# A nanobody against a 4-oxalocrotonate tautomerase-like protein

The target is a 4-oxalocrotonate tautomerase-like domain-containing protein from Betaproteobacteria, and the binder is a 121-residue nanobody.

Target sequence: MPILMLKIAPLQNPERYQALAAALTRLTADILGKRAEVTAVVIDDLPRARWWVGGGAVQGATALLEIGITAGTNTEAEKARFIDAAYRELQRQLAPDGGFELASYVTVRELPATDWGYGGRTQRARQLARSTA

Starting design: QVQLVESGGGLVQAGDSLRLSCAASGLTSDDYAMGWFRQAPGREREFVASILLSTGKKYGTDSVKGRFAISRDNAKNTMYLQMNSLKPEDTAVYYCAAWDAFLDEKDLDYWGQGTQVTVSS

Co-folded model of the target and the binder:
């Protein structure tokens, strides 16, 4: 169900992309209770020279993760746990020896059920169809 | 209207294999996924594996990767969990479930009654 948009620096290899996608899918399912089979993870990587914090190019590894979820389907505590766990997993994979950029952000974007969907139907329309079935 | 009936649980020794079955009826849409969850005593129910009915795409948790395989027969009303190289930590009640893959509301999920798997050392 959710969409994860991940940007990372420095450039990585295909094995790393697979490991990141698998780990983020698992955390999304385990912590937020989301459907693993339709969890999408999109990964872009960049050289460090194109990533800037405080006006300077980053010296270590870094990441920006945004997850889109349907509003009202997770508690504040679950979102806090996900933000922490996702940050630590990104740090573990991208900078196991230290130097992970502290300004590596994890964002949870809550979307009204009327305002997103897939298969040509809003999440609200799917909710109603299942509730009245 | 959706009904799920598990079978195939039992007592086995570490290293053994076991195949769980889930017979499903009343699934009227390809939007469903089917899958297996397990719950050991005193622990929260944990996801094991799932299959998306529209594409056959499969997912599994890391702790069983390479050991458990989910499948569905050509009739598409029975799902299986092949469990190989069983370990004592796999001991749990295994539940079959079905859910709309595109909805996150857990109260709309369908659950079987569970089948016990016990793995002795």
């Amino acid at each position: 169900m959710p969409i994860l948009m991940l940007k990372i620096a420095p450039l990585q290899n295909p094995e790393r992309y697979q490991a990141l996608a698998a780990a983020l899918t698992r955390l999304t399912a385990d912590i937020l209770g989301k459907r693993a089979e339709v969890t999408a993870v999109v990964i872009d990587d960049l050289p460090r020279a194109r990533w800037w914090v405080g006006g300077g190019a980053v010296q270590g590894a870094t990441a920006l993760l945004e997850i889109g979820i349907t509003a009202g389907t997770n508690t504040e505590a679950e979102k806090a746990r996900f933000i922490d766990a996702a940050y630590r997993e990104l740090q573990r994979q991208l900078a196991p020896d230290g130097g992970f950029e502290l300004a590596s952000y994890v964002t949870v974007r809550e979307l009204p059920a009327t305002d997103w969907g897939y298969g040509g139907r809003t999440q609200r329309a799917r909710q109603l169809a299942r509730s009245t079935a | 209207q959706v009904q799920l009936v598990e079978s195939g649980g039992g007592l086995v020794q570490a290293g053994d294999s076991l195949r769980l079955s889930c017979a499903a009826s009343g699934l009227t849409s390809d939007d469903y996924a089917m899958g297996w969850f397990r719950q050991a005593p005193g622990r929260e129910r944990e996801f094991v594996a799932s299959i998306l009915l529209s594409t056959g795409k499969k997912y599994g948790t890391d702790s069983v990767k390479g050991r458990f395989a989910i499948s569905r027969d050509n009739a598409k009303n029975t799902m299986y969990l092949q469990m190989n190289s069983l370990k004592p930590e796999d001991t749990a009640v295994y539940y079959c479930a079905a859910w709309d893959a595109f909805l996150d509301e857990k109260d709309l999920d369908y659950w079987g009654q569970g089948t016990q798997v016990t793995v002795s050392s």

The starting design engages mainly through CDR3. Its F102 and L103 lie against a target surface that includes V38, Y118, R126 and Q127. Around them, binder aspartates pair with basic target residues: D100 with R130, D104 with K34 and D109 with R35. Outside CDR3, D31 pairs with target R121, R126 and R130, and framework D62 with target R26.

Numbering is sequential along each chain and follows no antibody scheme. All structures and binding effects here are computed and would need experiments to confirm them. Each mutant is compared with the parent sequence, meaning the best design up to that point.

## CDR3 at target R130 and K34

D100Q replaces an aspartate that forms a salt bridge with target R130. Predicted binding by this mutant trails that of the parent sequence. No reliable pose emerges, but glutamine is neutral, so losing the charge pair is the likely cost.

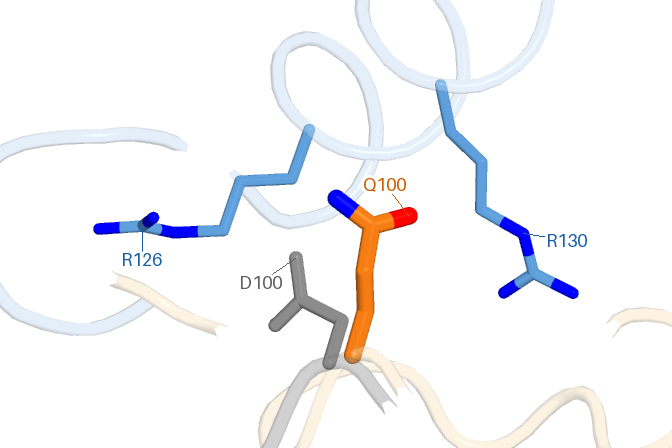
Binder edit D100Q near target R126 and R130, with the old side chain gray, the new one orange and target residues blue. Each close-up shows one of several predicted models, with close polar atoms joined by dashes; a bond that most other predictions lack is treated as absent in the text.

The binder is next altered by L103F, at a leucine that rests against target R126, Q127 and R130 and hydrogen-bonds to R35 through its backbone. The modelled grip loosens. The new contacts are uncertain, though a rigid ring may fit poorly where an aliphatic chain sits comfortably.

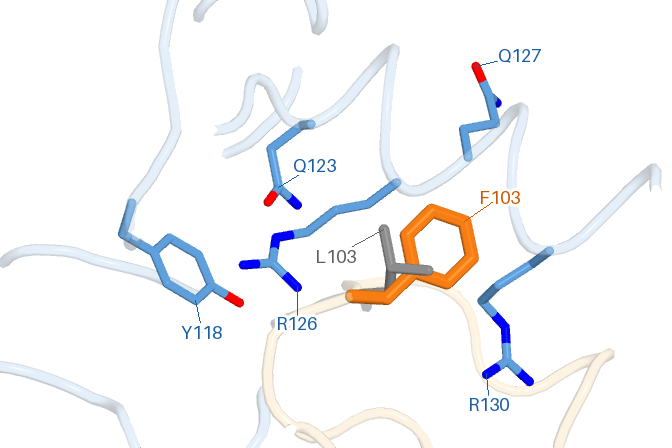
Binder edit L103F with target Y118, Q123, R126, Q127 and R130.

D104T removes a carboxylate that touches target M1 and pairs with K34. With it, the binder is predicted to grip the target less well. The mutant cannot be placed with confidence; plausibly, neutral, branched threonine is a poor substitute for an acid beside a lysine.

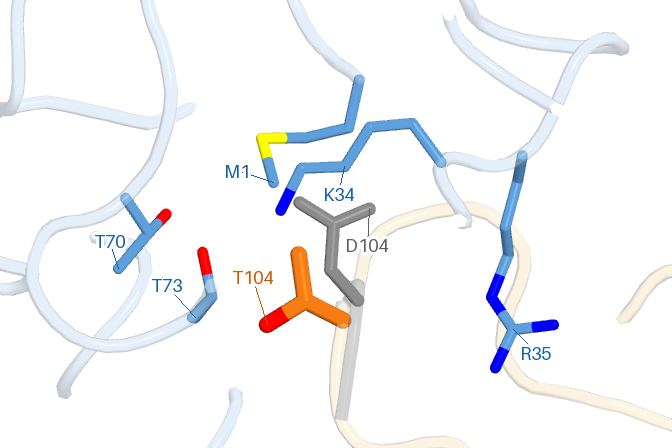
Binder edit D104T with target M1, K34, R35, T70 and T73.

## Around target R35, E37 and V38

D31N/W99Y/E105T changes the CDR1 aspartate paired with the target's arginines, a tryptophan lying on target R35 and E37, and a glutamate hydrogen-bonded to target Q127. This sequence is computed to bind about as tightly as the parent sequence and is not kept.

N31 has no lasting contact, Y99 adds a hydrogen bond to target E37, and the T105 backbone bonds to target R35. Elsewhere, D104 gains bonds to target T70, while L103 loses its bond to R35 and K106 its packing against G33. Gains and losses may be cancelling.

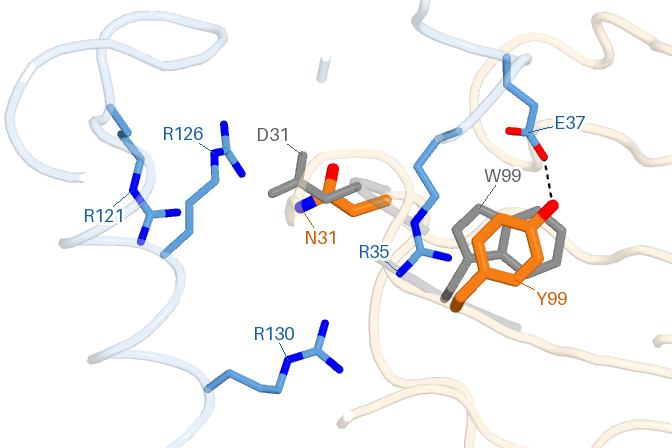
Binder edits W99Y and D31N with target R35, E37, R121, R126 and R130.

W99Y alone replaces the same tryptophan against target R35 and E37. Swapped into the parent sequence, it boosts predicted binding and is carried forward. Tyrosine keeps both contacts and hydrogen-bonds to E37, which probably explains the gain. By inference, D31N and E105T together offset that benefit in the previous mutant, though their separate effects are unknown.

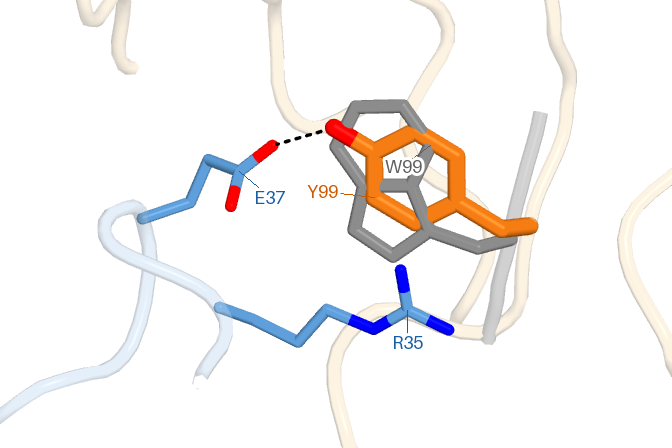
Binder edit W99Y with target R35 and E37.

A101E changes a CDR3 alanine that only grazes target R35 and V38. Should it be made, recognition of the target is expected to deteriorate. There is no dependable pose to inspect, but the site may lack room for a long, charged side chain, despite the nearby arginine.

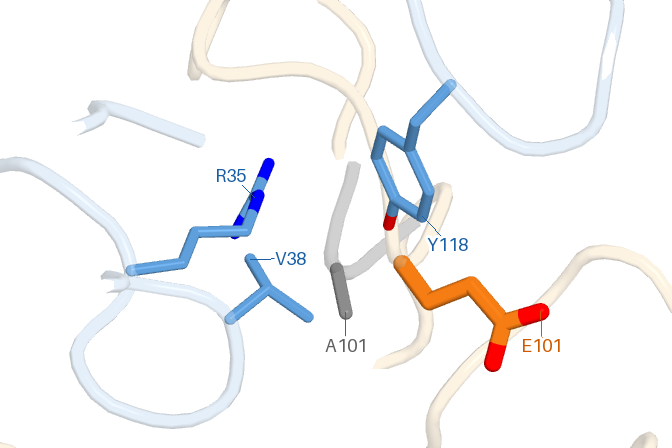
Binder edit A101E with target R35, V38 and Y118.

## The target's R126–R130 helix and Y118

L108N replaces a CDR3 leucine leaning on target R130. Predicted binding resembles that of the parent sequence, so leucine stays. Asparagine keeps the R130 contact, suggesting that it does not require a hydrophobic residue. Meanwhile, D104 shifts from target M1 and T73 toward T70, F102 leaves M1, and the D100 backbone bonds to target R35.

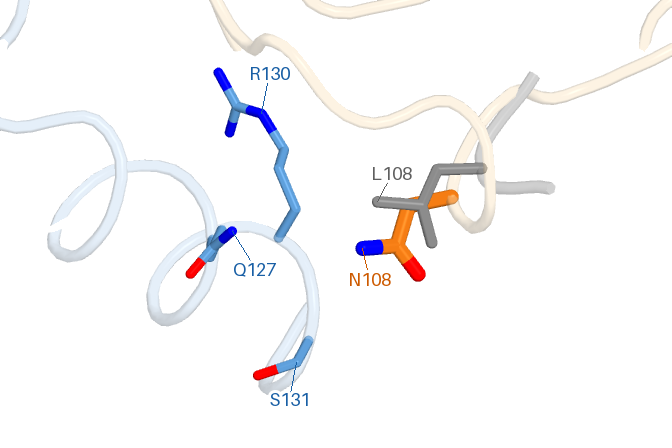
Binder edit L108N with target Q127, R130 and S131.

The binder is then altered by S29R/F102L. In CDR1, S29 just brushes target R130, while F102 nestles among target M1, V38, Y118 and R126, its backbone bonded to Q123. The modelled grip loosens greatly, and no trustworthy pose remains. Arginine may be repelled by this basic patch, or leucine may fit the ring's site badly; the pair does not separate these possibilities.

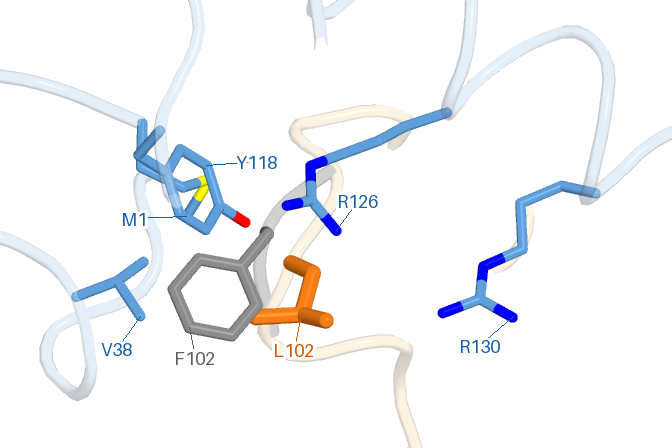
Binder edit F102L with target M1, V38, Y118, R126 and R130.

## The target's G33–E37 loop and T70

D104E lengthens the acid that pairs with target K34, touches T73 and bonds to the M1 backbone. With this edit, the binder is predicted to grip about the same, and aspartate is retained.

Glutamate still touches K34 but trades the salt bridge for hydrogen bonds to target T70 and Q123, and the E105 backbone gains a bond to target R35. Taken with D104T, this suggests that a carboxylate matters more here than its exact reach or partner.

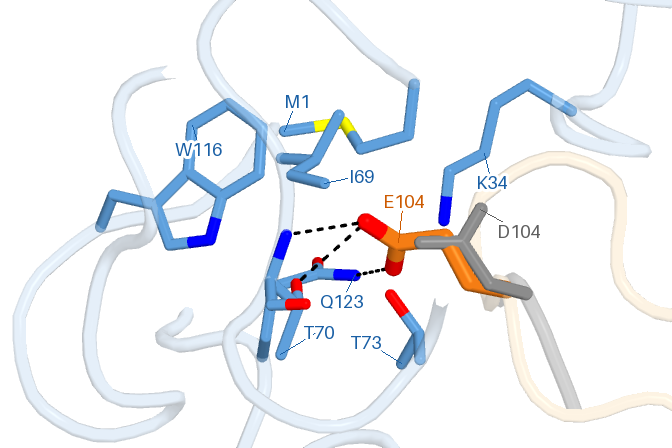
Binder edit D104E with target M1, K34, T70, T73 and Q123.

A33S adds a hydroxyl to a CDR1 alanine that scarcely reaches target E37. The sequence containing it is computed to bind more tightly and becomes the parent sequence. Serine hydrogen-bonds to E37, a likely source of the gain for little added bulk.

CDR3 also adjusts. D104 exchanges its bond to target M1 for bonds to T70 and Q123, L103 loses its backbone bond to target R35, and E105 no longer presses against target Q127.

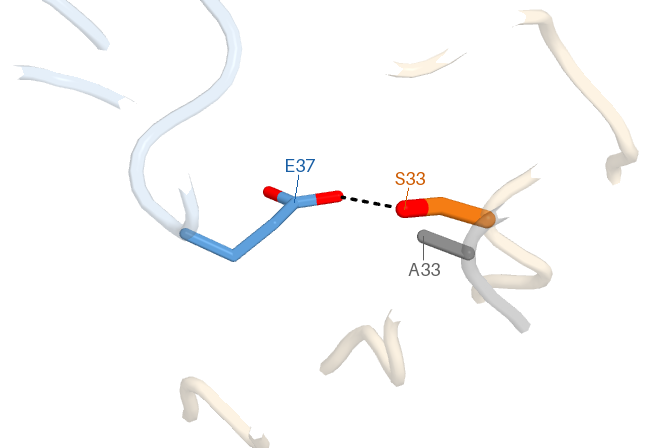
Binder edit A33S with target E37.

K106L replaces a CDR3 lysine at the fringe of target L32, G33 and R35. Placed in the parent sequence, it impairs predicted binding. Leucine remains peripheral, D104 gains contact with target M1, and binder Y59 loses contact with target T25. These small shifts do not clearly explain the result, although the lost positive charge may matter.

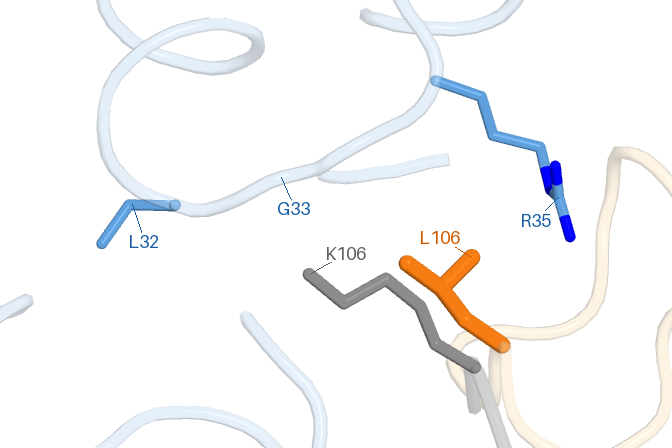
Binder edit K106L with target L32, G33 and R35.

## The surface around target M1 and Y118

F102P/L108Q changes the phenylalanine among target M1, V38, Y118 and R126, and the leucine now against target Q127, R130 and S131. Should both edits be made, recognition is expected to improve, and both are carried forward.

Proline keeps most of the ring's contacts and the backbone bond to target Q123, while the Q108 backbone bonds to target R130. Binder D31 settles against target Y118 and R126 but loses its salt bridge to R121, among other small shifts. Proline may stiffen CDR3 in a useful shape, although neither edit is tested alone.

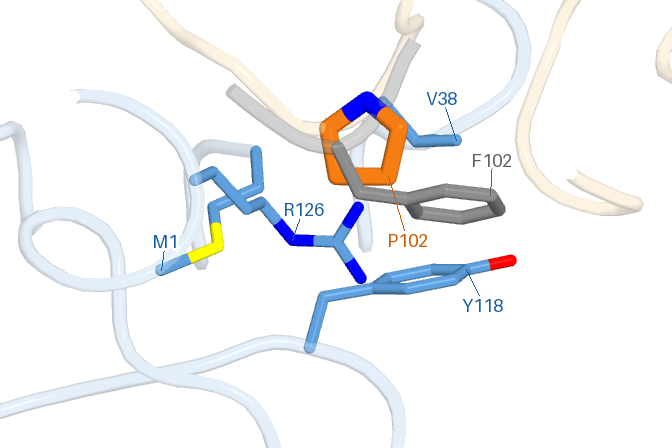
Binder edit F102P with target M1, V38, Y118 and R126.

## Target T73, E78 and the interface rim

K57I/L103M/K106R replaces the leucine on target R126, Q127 and R130, along with two marginal lysines: K57 of CDR2 near target E37, and K106 near target G33 and R35. Predicted binding surpasses that of the parent sequence, and all three edits are kept.

I57 rests on E37, and M103 retains Q127 and R130. R106 reaches new target partners, bonding to the T73 backbone and forming a salt bridge with E78, while E105 also meets T73. The arginine is an appealing explanation, but the gain belongs to the set.

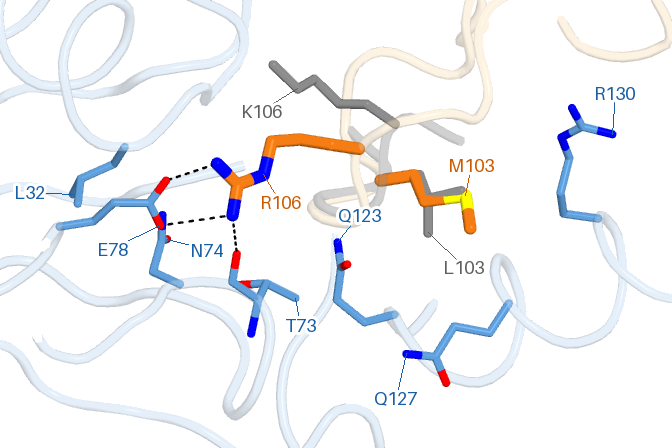
Binder edits K106R and L103M with target T73, E78, Q127 and R130.

The binder is altered by E105G/R106Q, at the glutamate touching target T73 and bonded to Q127, and the arginine holding target T73 and E78. Its modelled grip becomes far looser, with no convincing pose. Glutamine cannot form the salt bridge, and glycine removes a side chain while probably making the loop more flexible. Either could contribute.

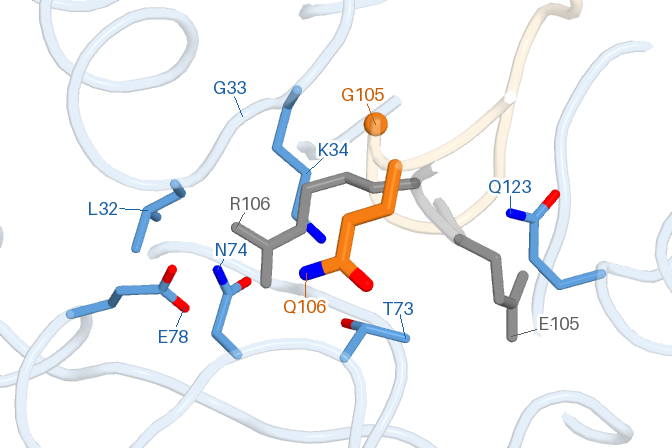
Binder edits R106Q and E105G with target K34, T73, N74, E78 and Q123.

S54H/R106G/Y110W changes a CDR2 serine skimming target Y118, the same arginine at target T73 and E78, and a CDR3 tyrosine hydrogen-bonded to target R130. This sequence is computed to bind much more loosely.

Neither H54 nor W110 holds a stable contact, and G106 offers only a backbone bond to target R35. The Q108 bond to target R130, the D109 salt bridge to R35 and the E105 packing against Q127 also disappear. Losing R106 is common to this mutant and the previous one, which implicates it without isolating it.

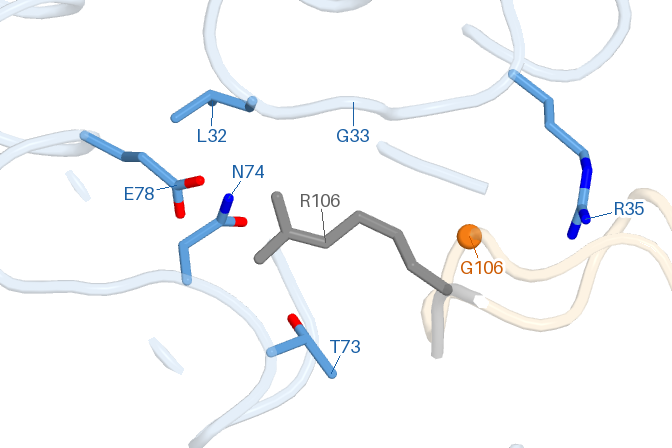
Binder edit R106G with target G33, R35, T73 and E78.

## The whole interface

The best design carries A33S/K57I/W99Y/F102P/L103M/K106R/L108Q. It is predicted to bind far better than the starting design, with a confidently modelled interface.

Final sequence: QVQLVESGGGLVQAGDSLRLSCAASGLTSDDYSMGWFRQAPGREREFVASILLSTGIKYGTDSVKGRFAISRDNAKNTMYLQMNSLKPEDTAVYYCAAYDAPMDERDQDYWGQGTQVTVSS

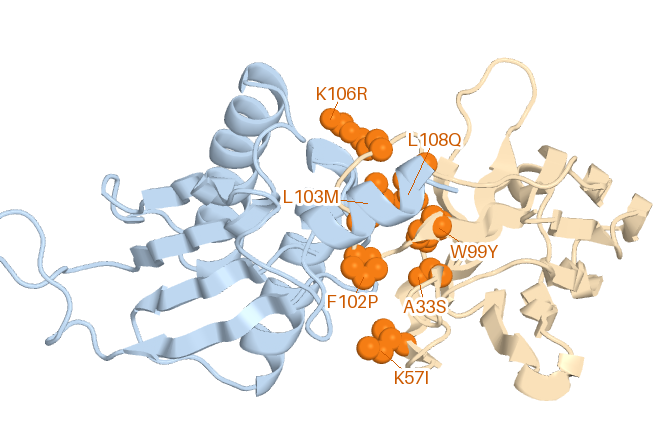
The final complex, with the target pale blue, the binder pale orange and side chains that differ from the start as orange spheres.

The predictions favor acidic binder residues facing the target's basic ones. In the final model, D31 pairs with target R121 and R126, D100 with R126, D62 with R26 and D109 with R35. Position 104 accepts either acid near target K34 and T70. Target E37 favors hydroxyl donors, and binder Y99 and S33 are the best-supported gains because each helps as a single edit.

At the center, the predictions favor a small residue at 101, proline at 102 and a nonaromatic hydrophobic chain at 103. At the rim, they favor isoleucine at 57, glutamine at 108 and an arginine at 106 that reaches target E78. The new residues at 57, 102, 103, 106 and 108 are supported only in combination.

The predictions argue against neutralizing D100 or D104, and against glutamate at 101, phenylalanine at 103 or an uncharged residue at 106. S29R/F102L is also best avoided, and E105 and Y110 are worth preserving until each is tested alone.